Interviewer: The target is ribosomal silencing factor RsfS: MNDSNEKILNVIAQAIFDKKGSNILALDVRDVSTLTDYFVIAEGTVDRHVTSIASTILDAVKPLGLTPLHVEGKDGEWVIIDFGDILIHLFVPELREKYALESLFGKARIVDLVIDSSRKIPG

The starting nanobody, numbered sequentially along its chain, is: EVQLLESGGGEVQPGGSLRLSCAASGFSFRIYDMHWYRQAPGKQREWVSTIDFVGGTDYAESVKGRFTISRDNAKNTLYLQMSSLRAEDTAVYYCARSIYGSSIIDVWGQGTLVTVKP

Co-folded model of the target and the binder:
Amino acid sequence: MNDSNEKILNVIAQAIFDKKGSNILALDVRDVSTLTDYFVIAEGTVDRHVTSIASTILDAVKPLGLTPLHVEGKDGEWVIIDFGDILIHLFVPELREKYALESLFGKARIVDLVIDSSRKIPG
Amino acid sequence: EVQLLESGGGEVQPGGSLRLSCAASGFSFRIYDMHWYRQAPGKQREWVSTIDFVGGTDYAESVKGRFTISRDNAKNTLYLQMSSLRAEDTAVYYCARSIYGSSIIDVWGQGTLVTVKP
Repeated sequence: MNDSNEKILNVIAQAIFDKKGSNILALDVRDVSTLTDYFVIAEGTVDRHVTSIASTILDAVKPLGLTPLHVEGKDGEWVIIDFGDILIHLFVPELREKYALESLFGKARIVDLVIDSSRKIPG
Repeated sequence: EVQLLESGGGEVQPGGSLRLSCAASGFSFRIYDMHWYRQAPGKQREWVSTIDFVGGTDYAESVKGRFTISRDNAKNTLYLQMSSLRAEDTAVYYCARSIYGSSIIDVWGQGTLVTVKP
């Protein structure tokens, strides 16, 4: 278990939660895939919400010295943030259902994310 | 911008060889399964071969033993080595991608023409 990556995952999950993203799932895929170490998937309600969540994640991890290798998006309905060891997929609900990427790792360990749900975003 | 650009097509005699290339840009090539499809005149587009993100390969029965798919993640390039070419291999060949583990093609290349002269 990579403790520093799990701390990064908690920062990512908190950013998604703070921006009202939903259905946040993080998987440790190291034992089942060579694709990446951790897989994160979450939802926004519409394209602009997905794009806003993506921006919030990038801002949240920047002070940790983490910049993406690539960011890909189809006008915001599906954004992929590739950090190398962590892959993040942000979808609108119908595309999440269409691709069903989390089903590919059914044997992977679910990461127990730590989210402070009492936290309020100023503004 | 996401792009797939095929090259290497041309005219070849039966029994000849060609190597097709597909240059990928604008995305993390390594996380995609990559495919070759082809479309002969007057026919529907058909699957030729797949190489998954970890290098596992699969082939249509009609091309097994004659075609080899490969990828170079450092160069963001997909290849199709075609040998023992036959007239029935004449087609426009398309590069395509799907996100790892999905069979859903979301980006196609423009195609490159392969003509096997009778």

Designer: All structures and binding effects here are computed, and none has been tested by experiment.

Interviewer: What happens on changing the binder's arginine 30 to serine, in CDR1?

Designer: The calculation strongly disfavors it. Arg30 forms a salt bridge with target Asp82 and a hydrogen bond to the backbone of target Leu35. With serine, no reliable binding arrangement emerges, plausibly because a short, neutral side chain cannot make those links. Arg30 stays.

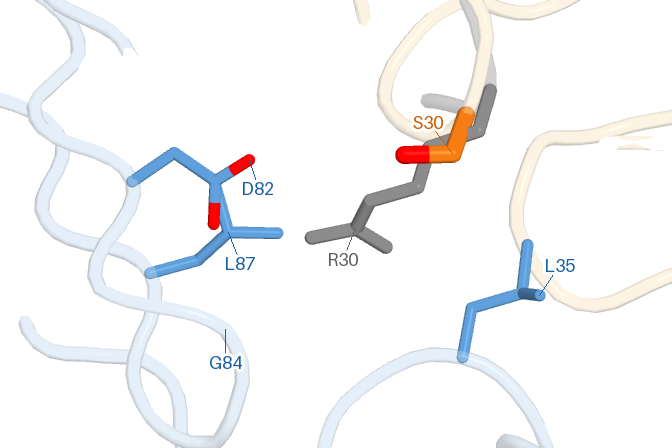
Arginine 30 to serine, with the old side chain gray, the new one orange, and target Leu35, Asp82, Gly84 and Leu87 blue. Each close-up shows one of several predicted models, with close polar atoms joined by dashes; the discussion ignores those that don't recur across predictions.

Interviewer: And serine 28 to proline, in the same loop?

Designer: This candidate is strongly disfavored. Ser28 rests against target His70 and hydrogen-bonds to target Asp82. Proline has no hydroxyl and restricts the backbone, and either difference could explain why the binder's placement becomes uncertain.

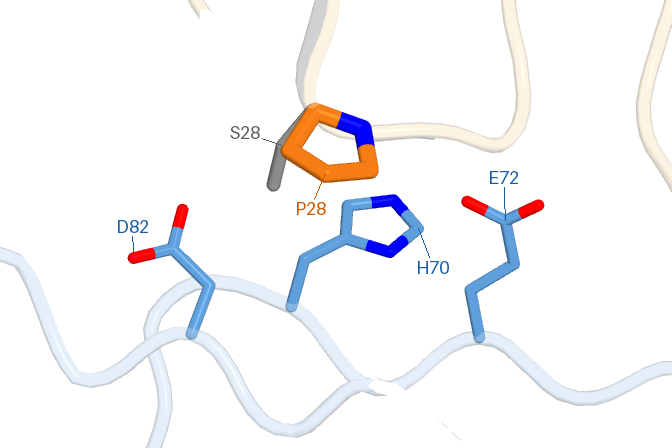
Serine 28 to proline, overlaid on the earlier pose beside target His70, Glu72 and Asp82.

Interviewer: What about aspartate 106 to tyrosine, in CDR3?

Designer: It is heavily disfavored. Asp106 lies near target Glu72, so removing one of two negative charges might seem helpful. Yet the tyrosine candidate has no dependable modeled complex, and the contacts do not explain why.

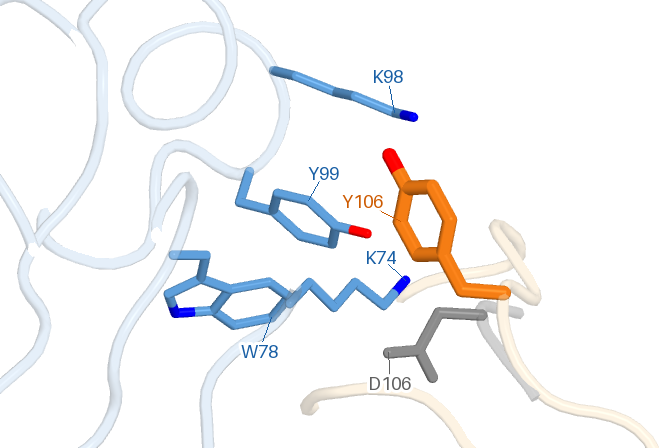
Aspartate 106 to tyrosine, overlaid on the earlier pose near target Lys74, Trp78, Lys98 and Tyr99.

Interviewer: How does phenylalanine 27 to asparagine fare in CDR1?

Designer: It is disfavored by a wide margin. Phe27 only grazes target His70 and Glu72, but asparagine leaves the binding geometry unresolved. Perhaps the ring supports the loop's own shape in a way a small polar group cannot.

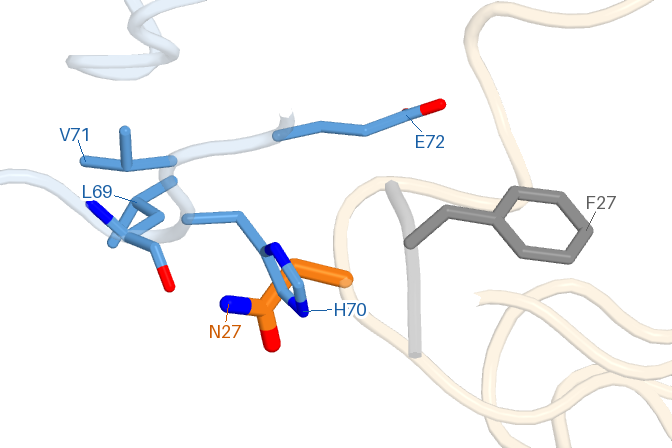
Phenylalanine 27 to asparagine, superimposed on the earlier pose beside target His70 and Glu72.

Interviewer: What comes of tyrosine 100 to tryptophan, in CDR3?

Designer: The calculation strongly disfavors this replacement. Tyr100 nestles among target Leu35, Phe39, Leu87, His89, Leu104 and Phe105, and hydrogen-bonds to that histidine. Tryptophan keeps those neighbors but loses the bond. This mostly hydrophobic pocket seems to suit a ring tipped with a hydroxyl, though the extra bulk may also matter.

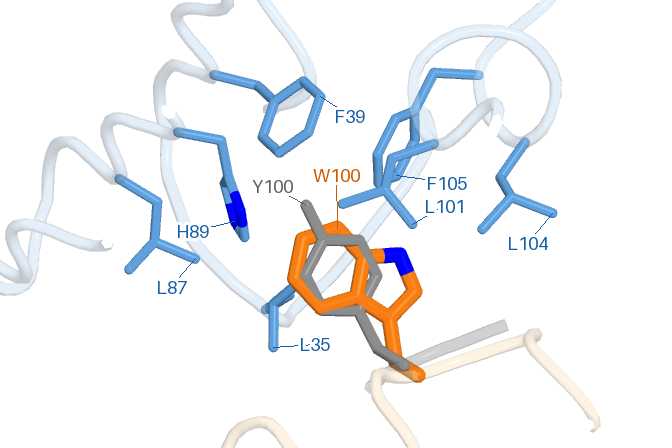
Tyrosine 100 to tryptophan among target Leu35, Phe39, His89, Leu104 and Phe105.

Interviewer: And phenylalanine 53 to valine, in CDR2?

Designer: This one is favored and becomes the working design. Both side chains lie against target Leu35, so the contacts offer no clear explanation. A compact hydrophobic group may simply fit beside that leucine more easily than a ring.

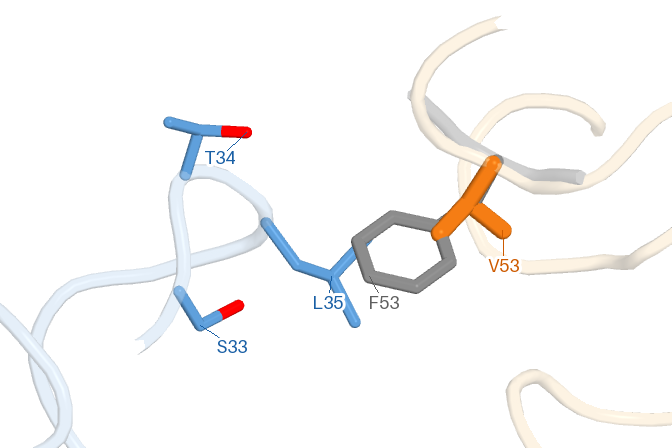
Phenylalanine 53 to valine beside target Ser33, Thr34 and Leu35.

Interviewer: With Val53 in place, what does serine 28 to proline do?

Designer: Again it is strongly disfavored. Ser28 still hydrogen-bonds to target Asp82 in the working design, and proline, which cannot donate that bond, again leaves the placement in doubt.

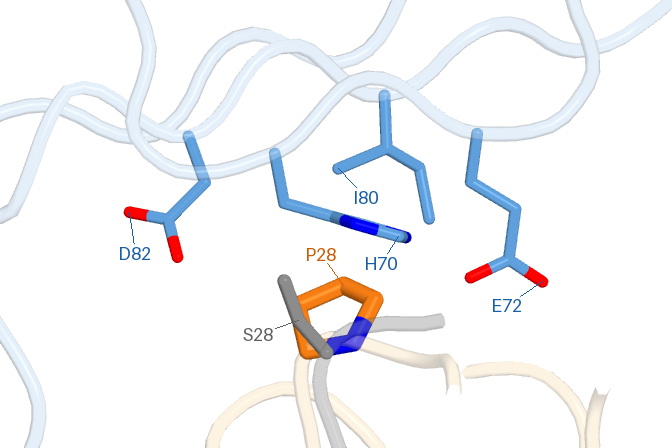
Serine 28 to proline near target His70, Glu72, Ile80 and Asp82.

Interviewer: How about isoleucine 104 to serine, in CDR3?

Designer: The calculation disfavors it sharply. Binder Ile104 leans on target Lys98 and Tyr99, whose carbon chain and ring offer a nonpolar surface. Serine is probably too small and polar to cover it, and no convincing complex is predicted.

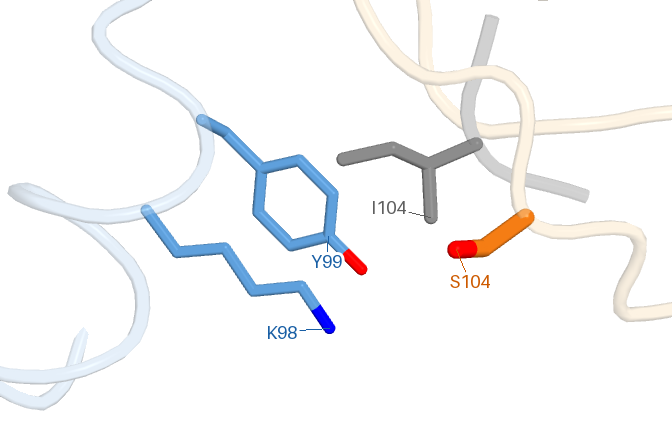
Isoleucine 104 to serine beside target Lys98 and Tyr99.

Interviewer: What does arginine 30 to glutamate do?

Designer: It is strongly disfavored. Glutamate can reproduce neither arginine's salt bridge to target Asp82 nor its hydrogen bond donation to the target Leu35 backbone, and it may repel the aspartate. The binder has no well-defined position in the prediction.

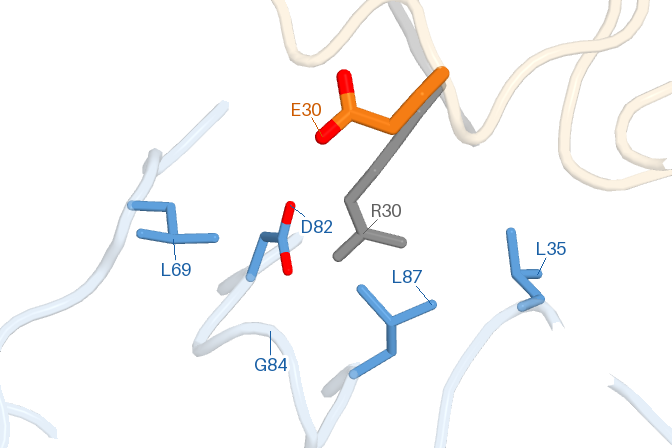
Arginine 30 to glutamate, overlaid on the earlier pose near target Leu35 and Asp82.

Interviewer: And aspartate 106 to glycine?

Designer: That candidate is heavily disfavored too. The negative charge near target Glu72 disappears, and glycine makes no lasting target contact. Since both a large and a tiny replacement lose ground, aspartate may help shape CDR3, a role the interface contacts would not reveal.

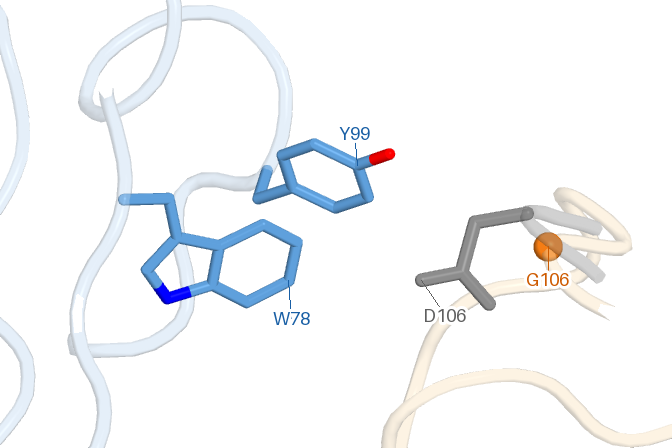
Aspartate 106 to glycine near target Trp78 and Tyr99.

Interviewer: What about tyrosine 32 to phenylalanine, in CDR1?

Designer: The calculation favors it, so the working design now carries Phe32 and Val53. Tyr32 hydrogen-bonds to target Glu72, whereas phenylalanine only brushes target Glu72 and Ile80. Those contacts alone do not explain a gain. Possibly the bond does not repay the cost of taking the hydroxyl out of water, especially as binder Arg97 already pairs with that glutamate.

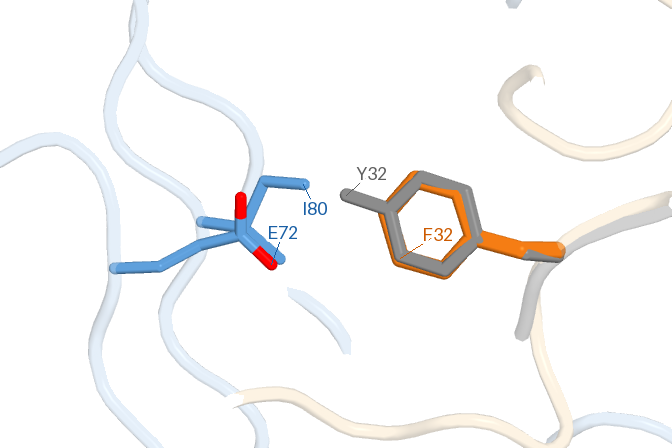
Tyrosine 32 to phenylalanine beside target Glu72 and Ile80.

Interviewer: How does arginine 30 to serine fare on this background?

Designer: It is plainly disfavored against the working design. The salt bridge to target Asp82 and the bond to the target Leu35 backbone give way to a glancing touch on that leucine. The setback is smaller than before, suggesting that the surrounding interface now tolerates the loss better.

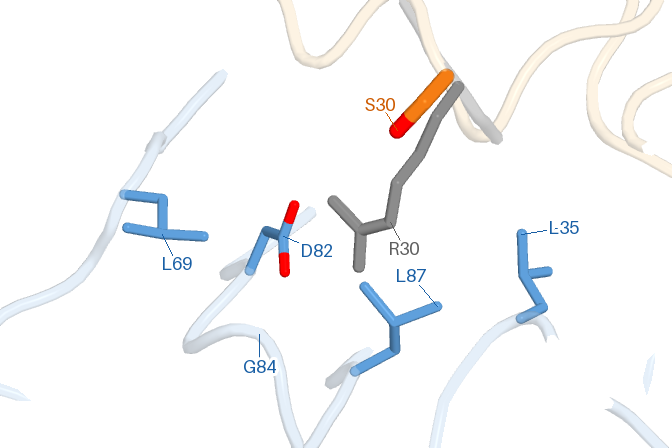
Arginine 30 to serine near target Leu35, Leu69, Asp82 and Leu87.

Interviewer: And next door, isoleucine 31 to methionine?

Designer: It is disfavored by a large margin. Ile31 sits against target Leu87, and methionine also reaches target Leu35, Ile80 and Asp82. Meanwhile, the hydrogen bond that the binder's Phe27 backbone makes to target His70 in the working design disappears. So do binder Arg30's bond to target Leu35 and binder Val53's packing there. The longer chain appears to gain its contacts by displacing its neighbors.

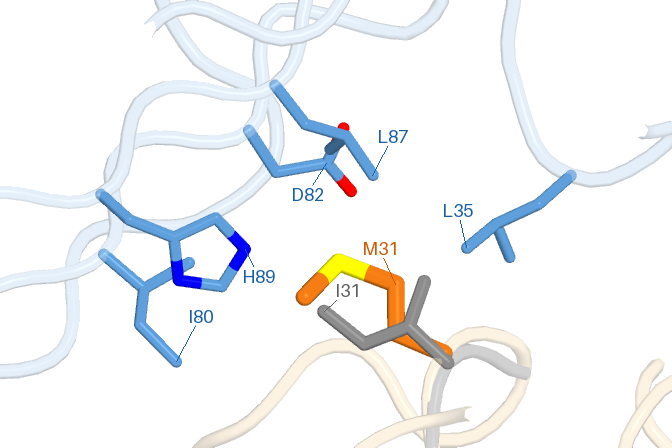
Isoleucine 31 to methionine among target Leu35, Ile80, Asp82 and Leu87.

Interviewer: What happens with serine 28 to glycine?

Designer: The calculation strongly disfavors it. Serine touches and hydrogen-bonds to target Asp82, while glycine instead bonds through its backbone to target Glu72. Binder Phe27 also loses its backbone bond to target His70, suggesting that the loop shifts without serine's tether.

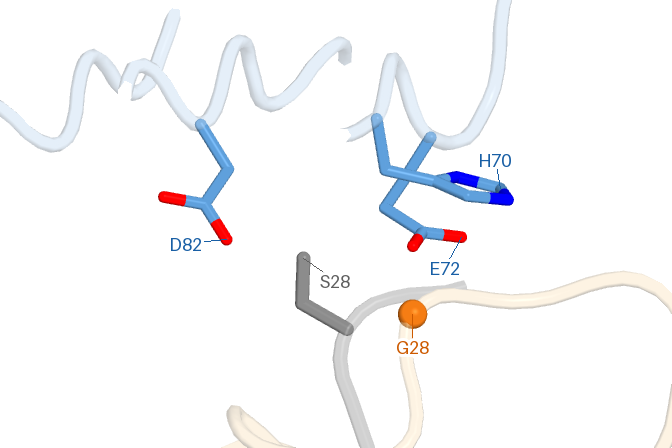
Serine 28 to glycine near target His70, Glu72 and Asp82.

Interviewer: How about serine 102 to tryptophan, in CDR3?

Designer: This replacement is heavily disfavored. Serine hardly meets target Tyr99, and tryptophan presses against it, but the bond between binder Phe27 and target His70 is lost. Added bulk on CDR3 may tilt the binder enough to disturb CDR1.

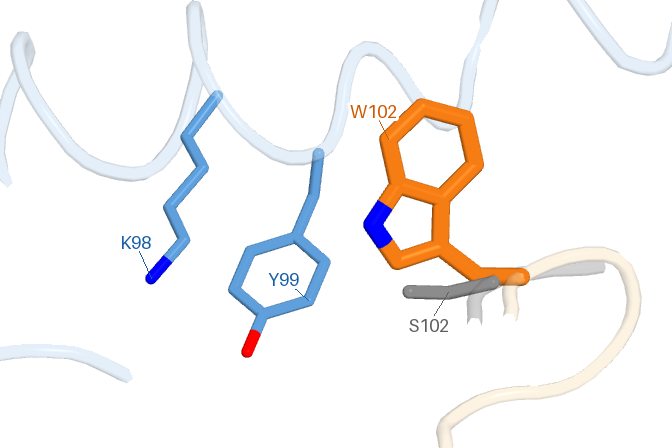
Serine 102 to tryptophan beside target Lys98 and Tyr99.

Interviewer: And arginine 97 to lysine, in the same loop?

Designer: It is strongly disfavored. Arg97 forms a salt bridge with target Glu72, and although lysine keeps the charge, its complex cannot be modeled with confidence. Arginine's reach and broad, flat hydrogen-bonding tip probably matter as well.

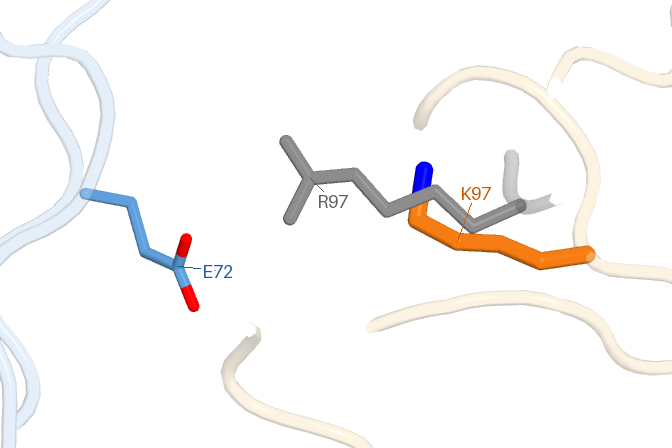
Arginine 97 to lysine beside target Glu72.

Interviewer: What comes of serine 28 to leucine?

Designer: The calculation disfavors it sharply. Leucine lies against target His70 and Asp82 but cannot supply serine's hydrogen bond to the aspartate. Binder Phe27 loses its bond to target His70, and binder Asp106 is no longer close to target Glu72. New packing and separated like charges apparently fail to offset the missing bonds.

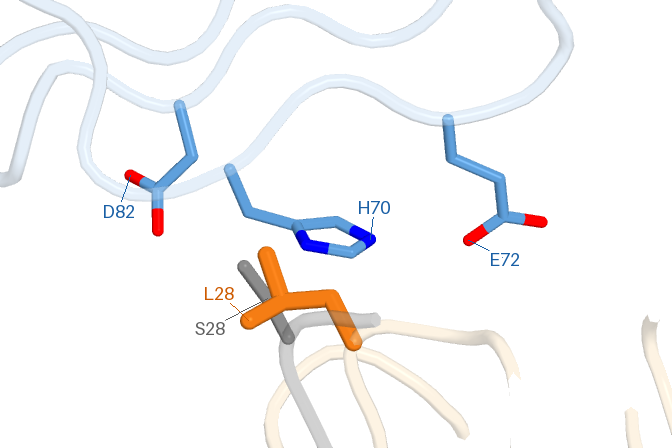
Serine 28 to leucine beside target His70, Glu72 and Asp82.

Interviewer: And serine 28 to histidine?

Designer: It is strongly disfavored as well. Histidine could in principle donate a hydrogen bond to target Asp82 as serine does, but no trustworthy arrangement emerges. Taken with proline, glycine and leucine, this suggests that the position needs both small size and a side-chain donor.

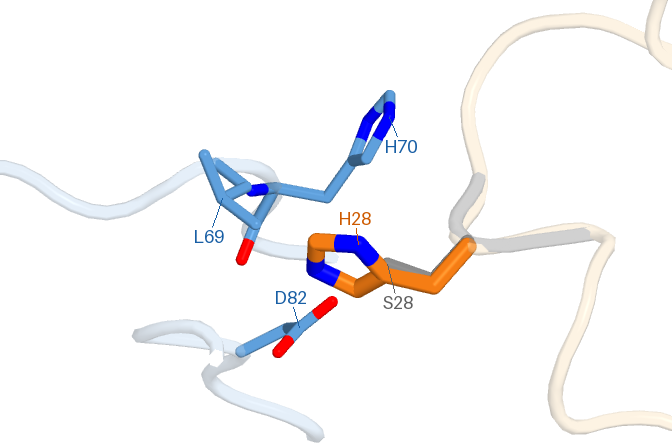
Serine 28 to histidine, overlaid on the earlier pose near target Leu69, His70 and Asp82.

Interviewer: Which design comes out best overall?

Designer: The calculation favors the one carrying phenylalanine 53 to valine and tyrosine 32 to phenylalanine. It ranks above the start, with a confidently predicted interface: EVQLLESGGGEVQPGGSLRLSCAASGFSFRIFDMHWYRQAPGKQREWVSTIDVVGGTDYAESVKGRFTISRDNAKNTLYLQMSSLRAEDTAVYYCARSIYGSSIIDVWGQGTLVTVKP

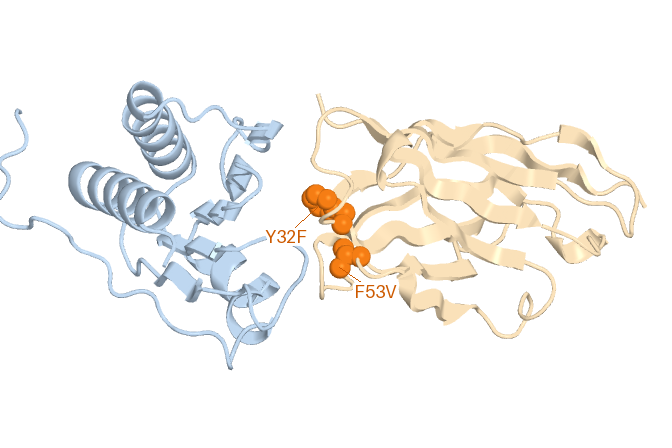
The whole final complex, with the target pale blue, the binder pale orange, and binder Phe32 and Val53 as orange spheres.

Interviewer: So what does this target want from a binder?

Designer: The predictions favor hydrophobic packing held in place by specific polar links. In CDR3, that means tyrosine at 100, filling the pocket and bonding to target His89, and a nonpolar isoleucine at 104 against target Lys98 and Tyr99. Binder Ile99 also contacts target Trp78, His89, Tyr99 and Leu101, though no candidate tests it. For the target's acidic residues, they favor binder Arg97 at Glu72, and binder Arg30 and Ser28 at Asp82.

Around those anchors, they prefer phenylalanine at binder positions 27 and 32, branched hydrophobic side chains at 31 and 53, and aspartate at 106 despite its acidic neighbor. They disfavor replacing either arginine, even with lysine at 97, giving up the hydroxyl at 28 or 100, and adding length or bulk at 31 or 102, where new contacts come at the expense of existing ones.